A phenylalanine juts from a helix of our target, an ATP-binding protein from Euryarchaeota, with acidic side chains nearby and more hydrophobic surface on a second helix. Our binder is a nanobody, and we will rank a series of its variants. Every structure and every change in binding here is computed, and none is measured at the bench.

Target: MAELTVRADLSALEAIADFLAETLAGCGDELVFAIQLAVDEACSNIILYGYGGEPGSISIACTADEDAVHVTITDDGVAFDPLTAPPPPLDVPVEERPIGGLGVHFIRTVTDSVTYAREGEKNILSMEKKRPASG

Starting binder: EVQLLESGGGEVQPGGSLRLSCAASGFTSSILLMSWYRQAPGKQREWVSTIVSNGRTYYAESVKGRFTISRDNAKNTLYLQMSSLRAEDTAVYYCAANTEGGKSLDNLEYWGQGTLVTVKP

The two are predicted to dock like this:
């Protein structure tokens, strides 16, 4: 299991993407891309809608077994399910849009399972993406 | 009619550079992502790179640092700048796209016909 903890800030999204690529090296580039896209959207929602201007942290835990990739995103913000984030503003040019905001359905479309739970003072978002069967 | 039309393929020496273009036309829905795929003779088609509508870019490990994906929204054109080309990059390169109606990343909605890149020994 690998884990990364970052400040809840949009500038951390590149480090998160790099951590996933390194951790999931050998799992197939297209699978890594799908995970990166889902995690980018989820973390963007947590940062934009979950902290209300308060400082905080996000932890990303990532494992892969022979059947699936598992990602857990934990934050210490207010109770906020990133799967409920509002849709992106469509009237803003692409180059002016904030990072993220592609739509919650991307998270569900690119993963096989995603669930949210509030446990104590923490939000926990769990994702799973099945690996291609080994032949 | 939706069309993706690739161009810019050709022959190049190892270490050389090429820029591929993909002109998109006829779309009635917003394009959410555009991708490059490639297929070498006798091999499965493989993902190369994607640019998402928010400007974020993603690359297969074998091309990181050598290829750059970009999009010109005014011209509705996707680009792939390829440098430090190797014999293993020889393939037909395909442009592909999903709109808001796309259902998965595993099977994109729209595909071009491809442009051949040959890296000579």
């Amino acid at each position: 299991m690998a884990e990364l903890t970052v400040r809840a800030d949009l500038s951390a999204l590149e480090a998160i993407a790099d951590f996933l690529a390194e951790t999931l090296a050998g799992c197939g580039d297209e699978l890594v891309f799908a995970i990166q896209l889902a995690v980018d959207e989820a973390c963007s929602n947590i940062i934009l809608y979950g902290y209300g201007g308060e400082p905080g942290s996000i932890s990303i835990a990532c494992t892969a077994d022979e059947d699936a990739v598992h990602v857990t995103i934990t934050d210490d913000g207010v109770a906020f399910d990133p799967l409920t984030a509002p849709p992106p503003p469509l009237d803003v040019p692409v180059e002016e849009r904030p990072i993220g905001g592609l739509g919650v359905h991307f998270i569900r479309t690119v993963t096989d399972s995603v669930t949210y739970a509030r446990e104590g003072e923490k939000n926990i978002l769990s994702m799973e993406k099945k690996r291609p069967a080994s032949g | 009619e939706v069309q993706l039309l690739e161009s810019g393929g050709g022959e190049v020496q190892p270490g050389g550079s090429l820029r591929l273009s993909c002109a998109a036309s006829g779309f009635t829905s917003s394009i959410l992502l555009m991708s490059w795929y490639r297929q070498a003779p006798g091999k499965q088609r493989e993902w190369v790179s994607t640019i998402v509508s928010n400007g974020r870019t993603y690359y297969a490990e074998s091309v990181k640092g050598r290829f750059t994906i970009s999009r010109d929204n005014a011209k509705n054109t996707l680009y792939l700048q390829m440098s430090s080309l190797r014999a293993e990059d020889t393939a037909v390169y395909y442009c592909a796209a999903n709109t808001e109606g796309g259902k998965s990343l595993d099977n994109l909605e729209y595909w071009g016909q491809g442009t051949l890149v040959t890296v000579k020994p």

Numbering runs sequentially along each chain, without an antibody scheme. That phenylalanine is target Phe33, and binder Trp47, Thr50, Tyr58 and Leu105 gather around it. Each trial edits the baseline, the best binder so far, and its edits are carried forward only if they improve on it.

Begin with binder Arg56 in CDR2, which forms a salt bridge with target Asp40, and Glu100 in CDR3, which grazes target Leu90. Could you tell me whether R56T+E100D improves predicted affinity?

Result: No, predicted affinity drops. Binder Thr56 finds no steady partner, and Asp100 only brushes target His105. Losing the bridge is the likely cost, even though another appears between binder Asp106 and target Lys129, but the edits are not separated.

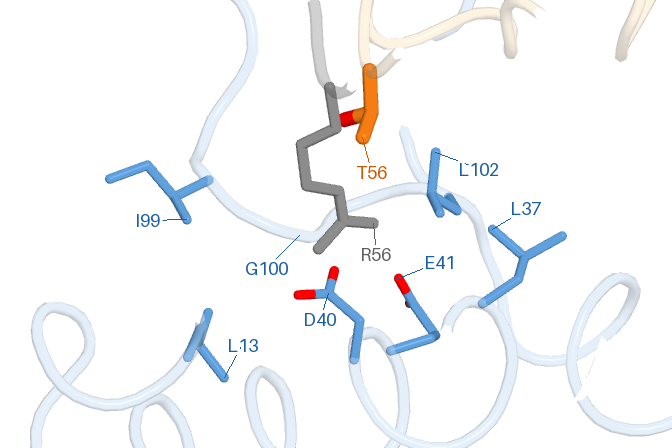
R56T near target Asp40 and Glu41, with the old side chain gray, the new one orange and target residues blue. Each close-up shows one of several predicted models, with close polar atoms joined by dashes; the text follows the consensus of the predictions, so the two can differ.

Near that arginine, binder Tyr58 lies against target Phe33 and Gln36 and also hydrogen-bonds to the arginine's partner, Asp40. What is the binding outcome of R56I+Y58N?

Result: A large predicted reduction. The binder cannot be placed reliably, so there are no new contacts to read. Removing both partners of target Asp40, along with an aromatic ring, plausibly takes away an anchor.

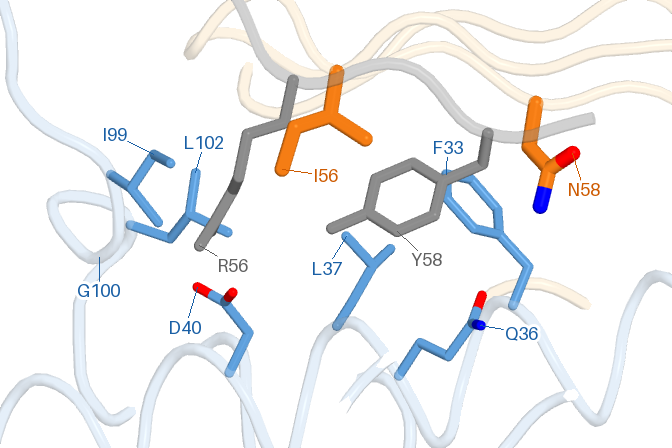
R56I+Y58N with target Phe33, Gln36, Leu37 and Asp40.

Now pair a change at the same tyrosine with one at binder Val52, which rests on target Leu102. Does V52Y+Y58L compromise binding relative to the baseline?

Result: Yes, predicted binding is badly compromised. Again no trustworthy arrangement emerges. Both Tyr58 replacements lose the ring and hydroxyl, which suggests that these matter, though a bulky Tyr52 could also crowd the interface.

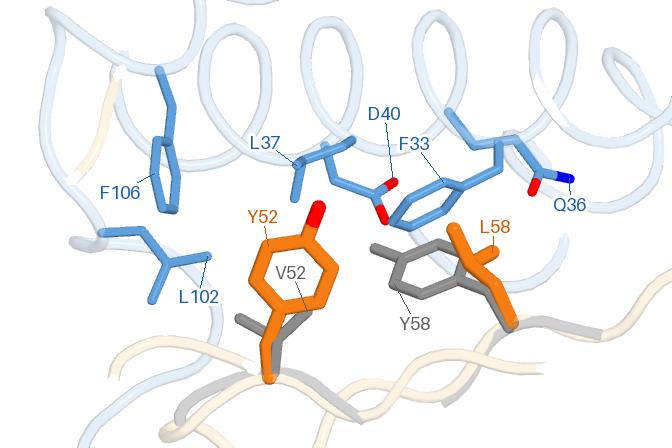
V52Y+Y58L laid onto the baseline's pose, beside target Phe33, Asp40, Leu102 and Phe106.

In the binder's CDR3, Gly102 has no lasting contact with the target. Does G102T hurt binding?

Result: No, predicted binding is essentially unchanged. The threonine skims target His105 and Thr109, probably too lightly to matter.

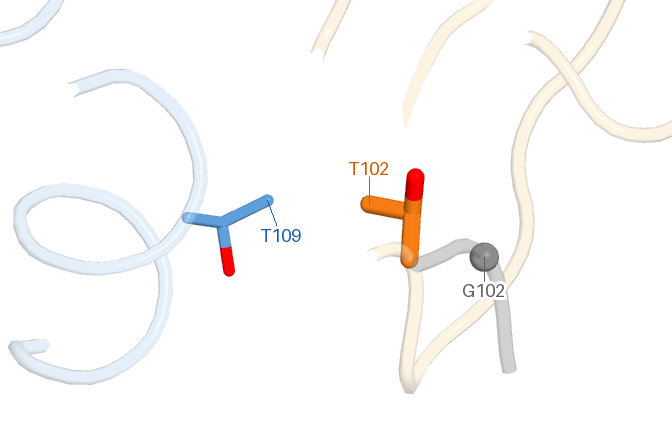
G102T beside target Thr109.

Binder Asn98, in the same loop, also lacks a steady partner. What verdict would you give N98L?

Result: Favourable; predicted binding goes up, and N98L joins the baseline. The leucine settles against target Thr109. Hydrogen bonds involving the backbone appear from binder Glu100 to target His105 and from binder Leu105 to target Thr109, although binder Asp106 now lies near the like-charged target Asp112. Nonpolar packing on the threonine may help seat the whole loop along this helix.

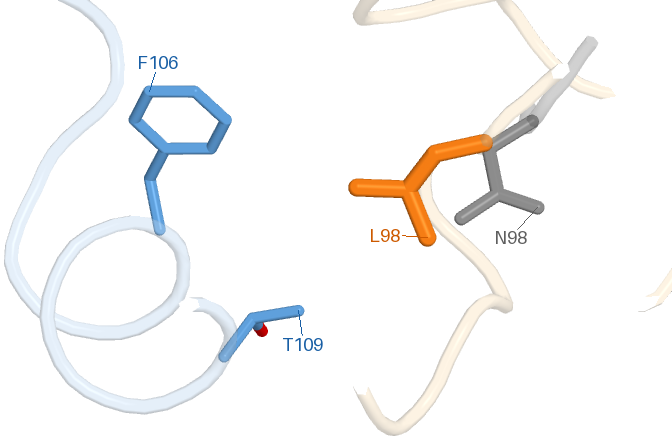
N98L with target Phe106 and Thr109.

With binder Leu98 against target Thr109, and binder Lys103 just reaching the same residue, does L98F+K103R leave affinity intact?

Result: Yes, predicted affinity is intact, with no gain. The ring meets target Phe106 as well as Thr109, the arginine stays peripheral, and binder Leu105 loses target Ala34. Either hydrophobic side chain seems to serve at position 98.

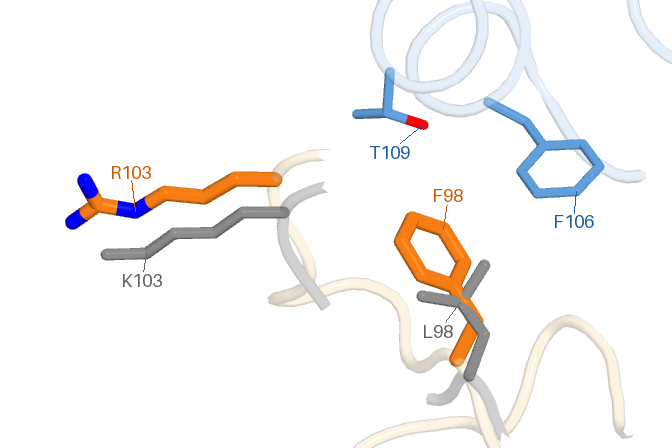
L98F+K103R with target Phe106 and Thr109.

Binder Ser53 sits against Val94 in a target loop, while binder Lys103 still grazes target Thr109. Would you say S53Y+K103L improves affinity?

Result: No, predicted affinity is steady. The tyrosine spreads across target Val94, Arg97 and Leu102, and the leucine only brushes Thr109. The added contact brings no evident benefit, perhaps because this target loop is flexible.

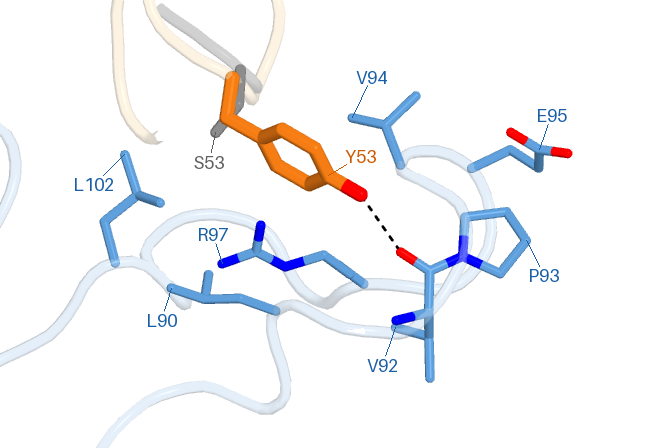
S53Y among target Val94, Arg97 and Leu102.

Take binder Lys103 alone, with its glancing touch on target Thr109. What is the outcome of K103H?

Result: No meaningful shift in predicted binding. Histidine lightly touches target His105 and Thr109. As with arginine and leucine, the side chain seems too peripheral to count for much.

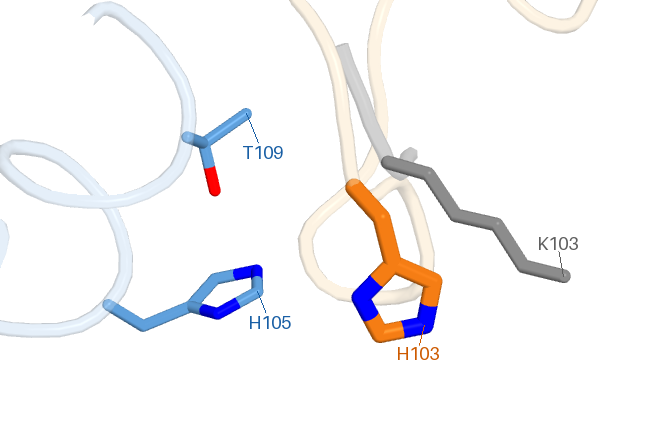
K103H near target His105 and Thr109.

In this baseline, binder Arg56 leans on target Leu13 and bridges to Asp40, while binder Gly102 skims target His105 and Thr109. Does R56K+G102H compromise binding?

Result: No, it is predicted to match the baseline. Lysine keeps the salt bridge, which suggests that positive charge is what threonine and isoleucine lack here. Binder His102 gains a backbone hydrogen bond to target Thr109, while binder Glu100 loses its bond to target His105, possibly an even trade.

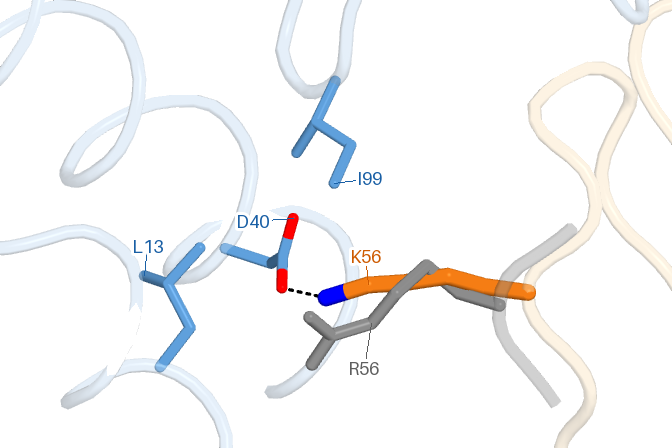
R56K with target Leu13, Asp40 and Ile99.

Binder Thr50, in CDR2, is tucked against target Phe33. Does T50M hurt binding?

Result: Yes, it hurts predicted binding severely. Methionine gives up Phe33 and hardly reaches target Leu37. Binder Val52 picks up Leu37, but binder Tyr58 loses target Gln36, and binder Leu105 loses both target Phe33 and its backbone bond to Thr109. The longer side chain probably does not fit and displaces its neighbours.

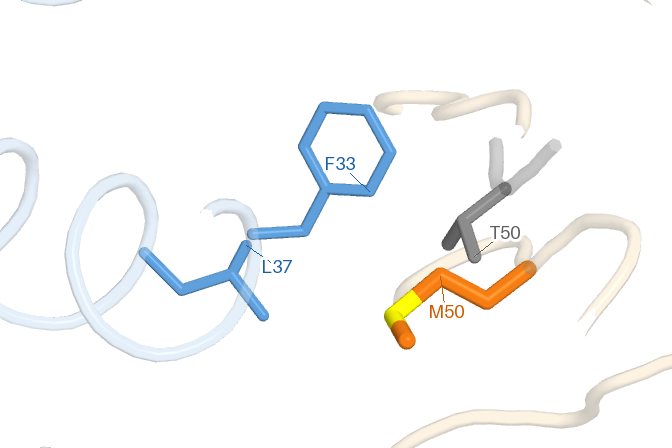
T50M with target Phe33 and Leu37.

Binder Asn54 makes only faint contact with target Leu102. What is your verdict on N54W?

Result: Neutral; predicted binding is flat. Tryptophan lies against target Ile99 and Leu102, but once more an aromatic ring on this loop appears to add little.

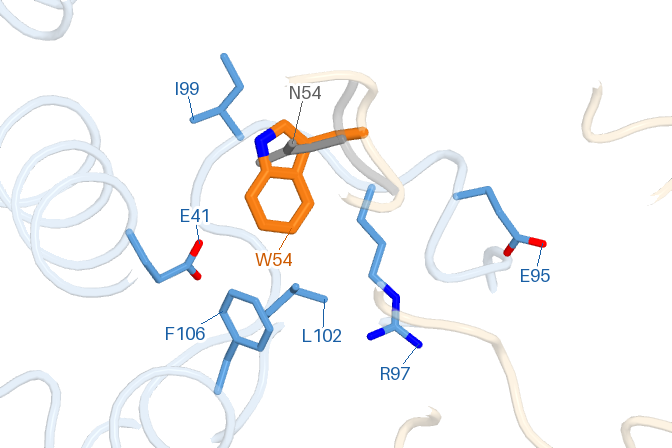
N54W near target Glu41, Ile99 and Leu102.

Binder Asp106 forms a salt bridge with target Lys129, close to target Asp112, and binder Ser53 rests on target Val94. Does S53G+D106K leave affinity intact?

Result: No, predicted affinity drops. The new lysine has no steady contact, glycine merely grazes target Val94 and Glu95, and binder Leu105 loses its backbone bond to target Thr109. Reversing the charge opposite Lys129 may unseat CDR3, though glycine could also loosen CDR2.

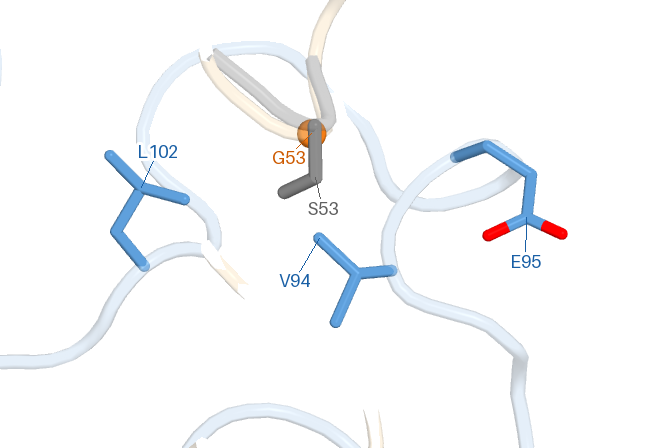
S53G with target Val94, Glu95 and Leu102.

Return to two light contacts, binder Asn54 by target Leu102 and binder Gly102 by target His105 and Thr109. Can you tell me whether N54D+G102T improves affinity?

Result: Yes, predicted affinity improves, and both edits join N98L in the baseline. Binder Thr102 makes a backbone hydrogen bond to target His105. Binder Asp54 lies near target Glu41, a like-charge pairing that does not itself explain a gain, but binder Arg56 now bridges to Glu41 too. Binder Val52 gains target Phe106, while binder Leu105 loses target Ala34. The added bonds may account for the improvement. G102T alone is neutral on the starting binder, but neither edit is isolated on this background, so the credit stays with the pair.

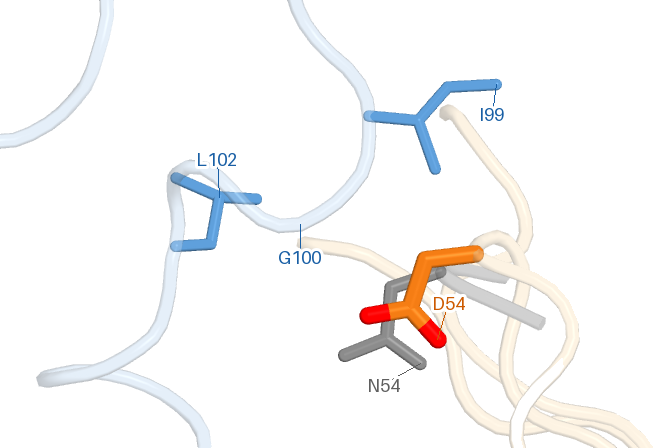
N54D near target Ile99, Gly100 and Leu102.

Binder Ser53 now has no steady partner. Binder Leu105 nestles against target Phe33 and Val110, its backbone bonded to that of Thr109. What is the binding outcome of S53R+L105F?

Result: A predicted reduction. Phenylalanine keeps those contacts and adds target Glu30, and binder Leu98 gains target Phe106, but the new arginine presses against target Arg97. Repulsion between the positive charges is a plausible cause, although the larger ring may share the blame.

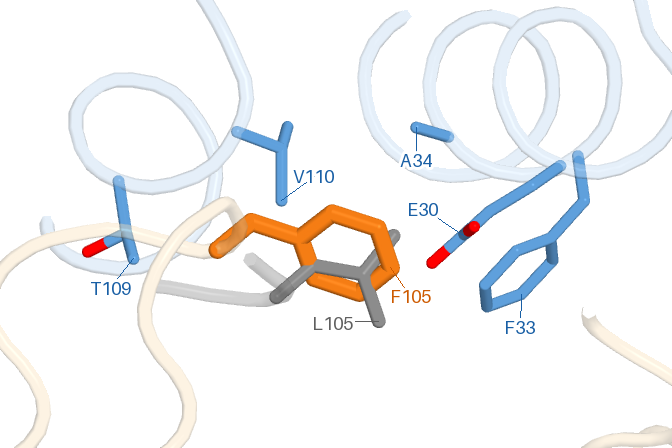
L105F among target Glu30, Phe33, Thr109 and Val110.

Binder Thr102 holds its backbone bond to target His105, and binder Ser104 brushes target Thr109. Does T102P+S104G compromise binding?

Result: Yes, predicted binding falls sharply. Proline makes no lasting contact, and although binder Gly104 takes over the bond to His105, the binder shifts. It gains contacts with target Val94 and Leu37, but its Leu32 and Val52 leave target Phe106, and its Arg56 loses target Glu41. Proline restricts the backbone and glycine frees it, so together they probably reshape CDR3.

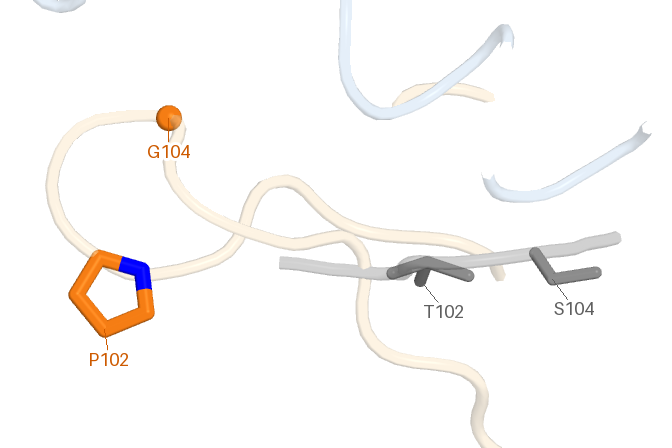
T102P+S104G, with the baseline binder laid onto the variant's pose.

Binder Ser53 remains unpartnered in the baseline, and binder Lys103 just reaches target Thr109. Does S53I+K103T hurt binding?

Result: No, predicted binding is essentially unchanged. Isoleucine grazes target Val94, and threonine skims target Arg108 and Thr109, contacts apparently too slight to matter.

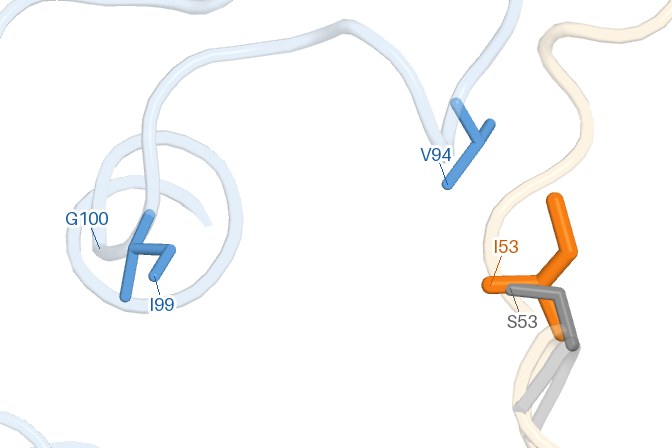
S53I near target Val94, Ile99 and Gly100.

The best design overall carries N54D+N98L+G102T. Its predicted binding is far better than that of the starting binder, and its interface is modelled with confidence.

Final binder: EVQLLESGGGEVQPGGSLRLSCAASGFTSSILLMSWYRQAPGKQREWVSTIVSDGRTYYAESVKGRFTISRDNAKNTLYLQMSSLRAEDTAVYYCAALTEGTKSLDNLEYWGQGTLVTVKP

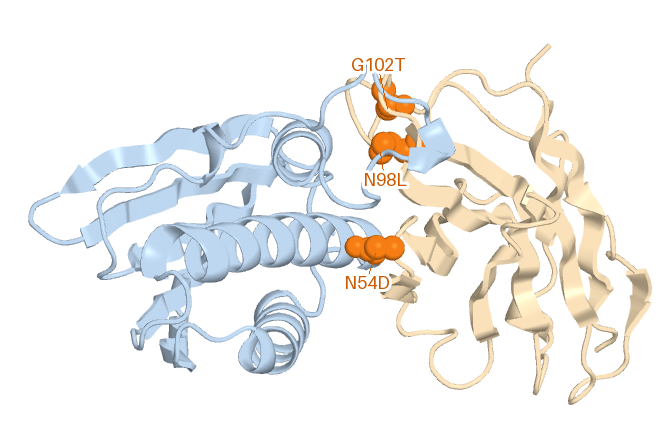
The final complex, with the target pale blue, the binder pale orange and the side chains of N54D+N98L+G102T as orange spheres.

So what does this target want? The predictions favour a close fit around target Phe33, supplied by binder Trp47, a compact Thr50, an aromatic Tyr58 and an aliphatic Leu105. Nonpolar binder Leu32, Leu33 and Val52 cover target Phe106. They also favour complementary charges: a long, positive side chain at binder position 56 for target Asp40, with arginine reaching Glu41 as well, and probably an acid at binder position 106 for target Lys129. Along target His105 and Thr109, they favour a CDR3 held by backbone hydrogen bonds, with a hydrophobic residue at binder position 98 and with Thr102 accompanied by Asp54 in CDR2.

The clearest single edit to avoid is methionine at binder position 50. On the evidence of paired edits, the predictions also discourage removing the binder's Tyr58 or its charge at 56, reversing its charge at 106, setting an arginine against target Arg97, and putting proline and glycine at binder positions 102 and 104. Varying binder position 103, or adding aromatic bulk at 53 or 54, brings no predicted gain.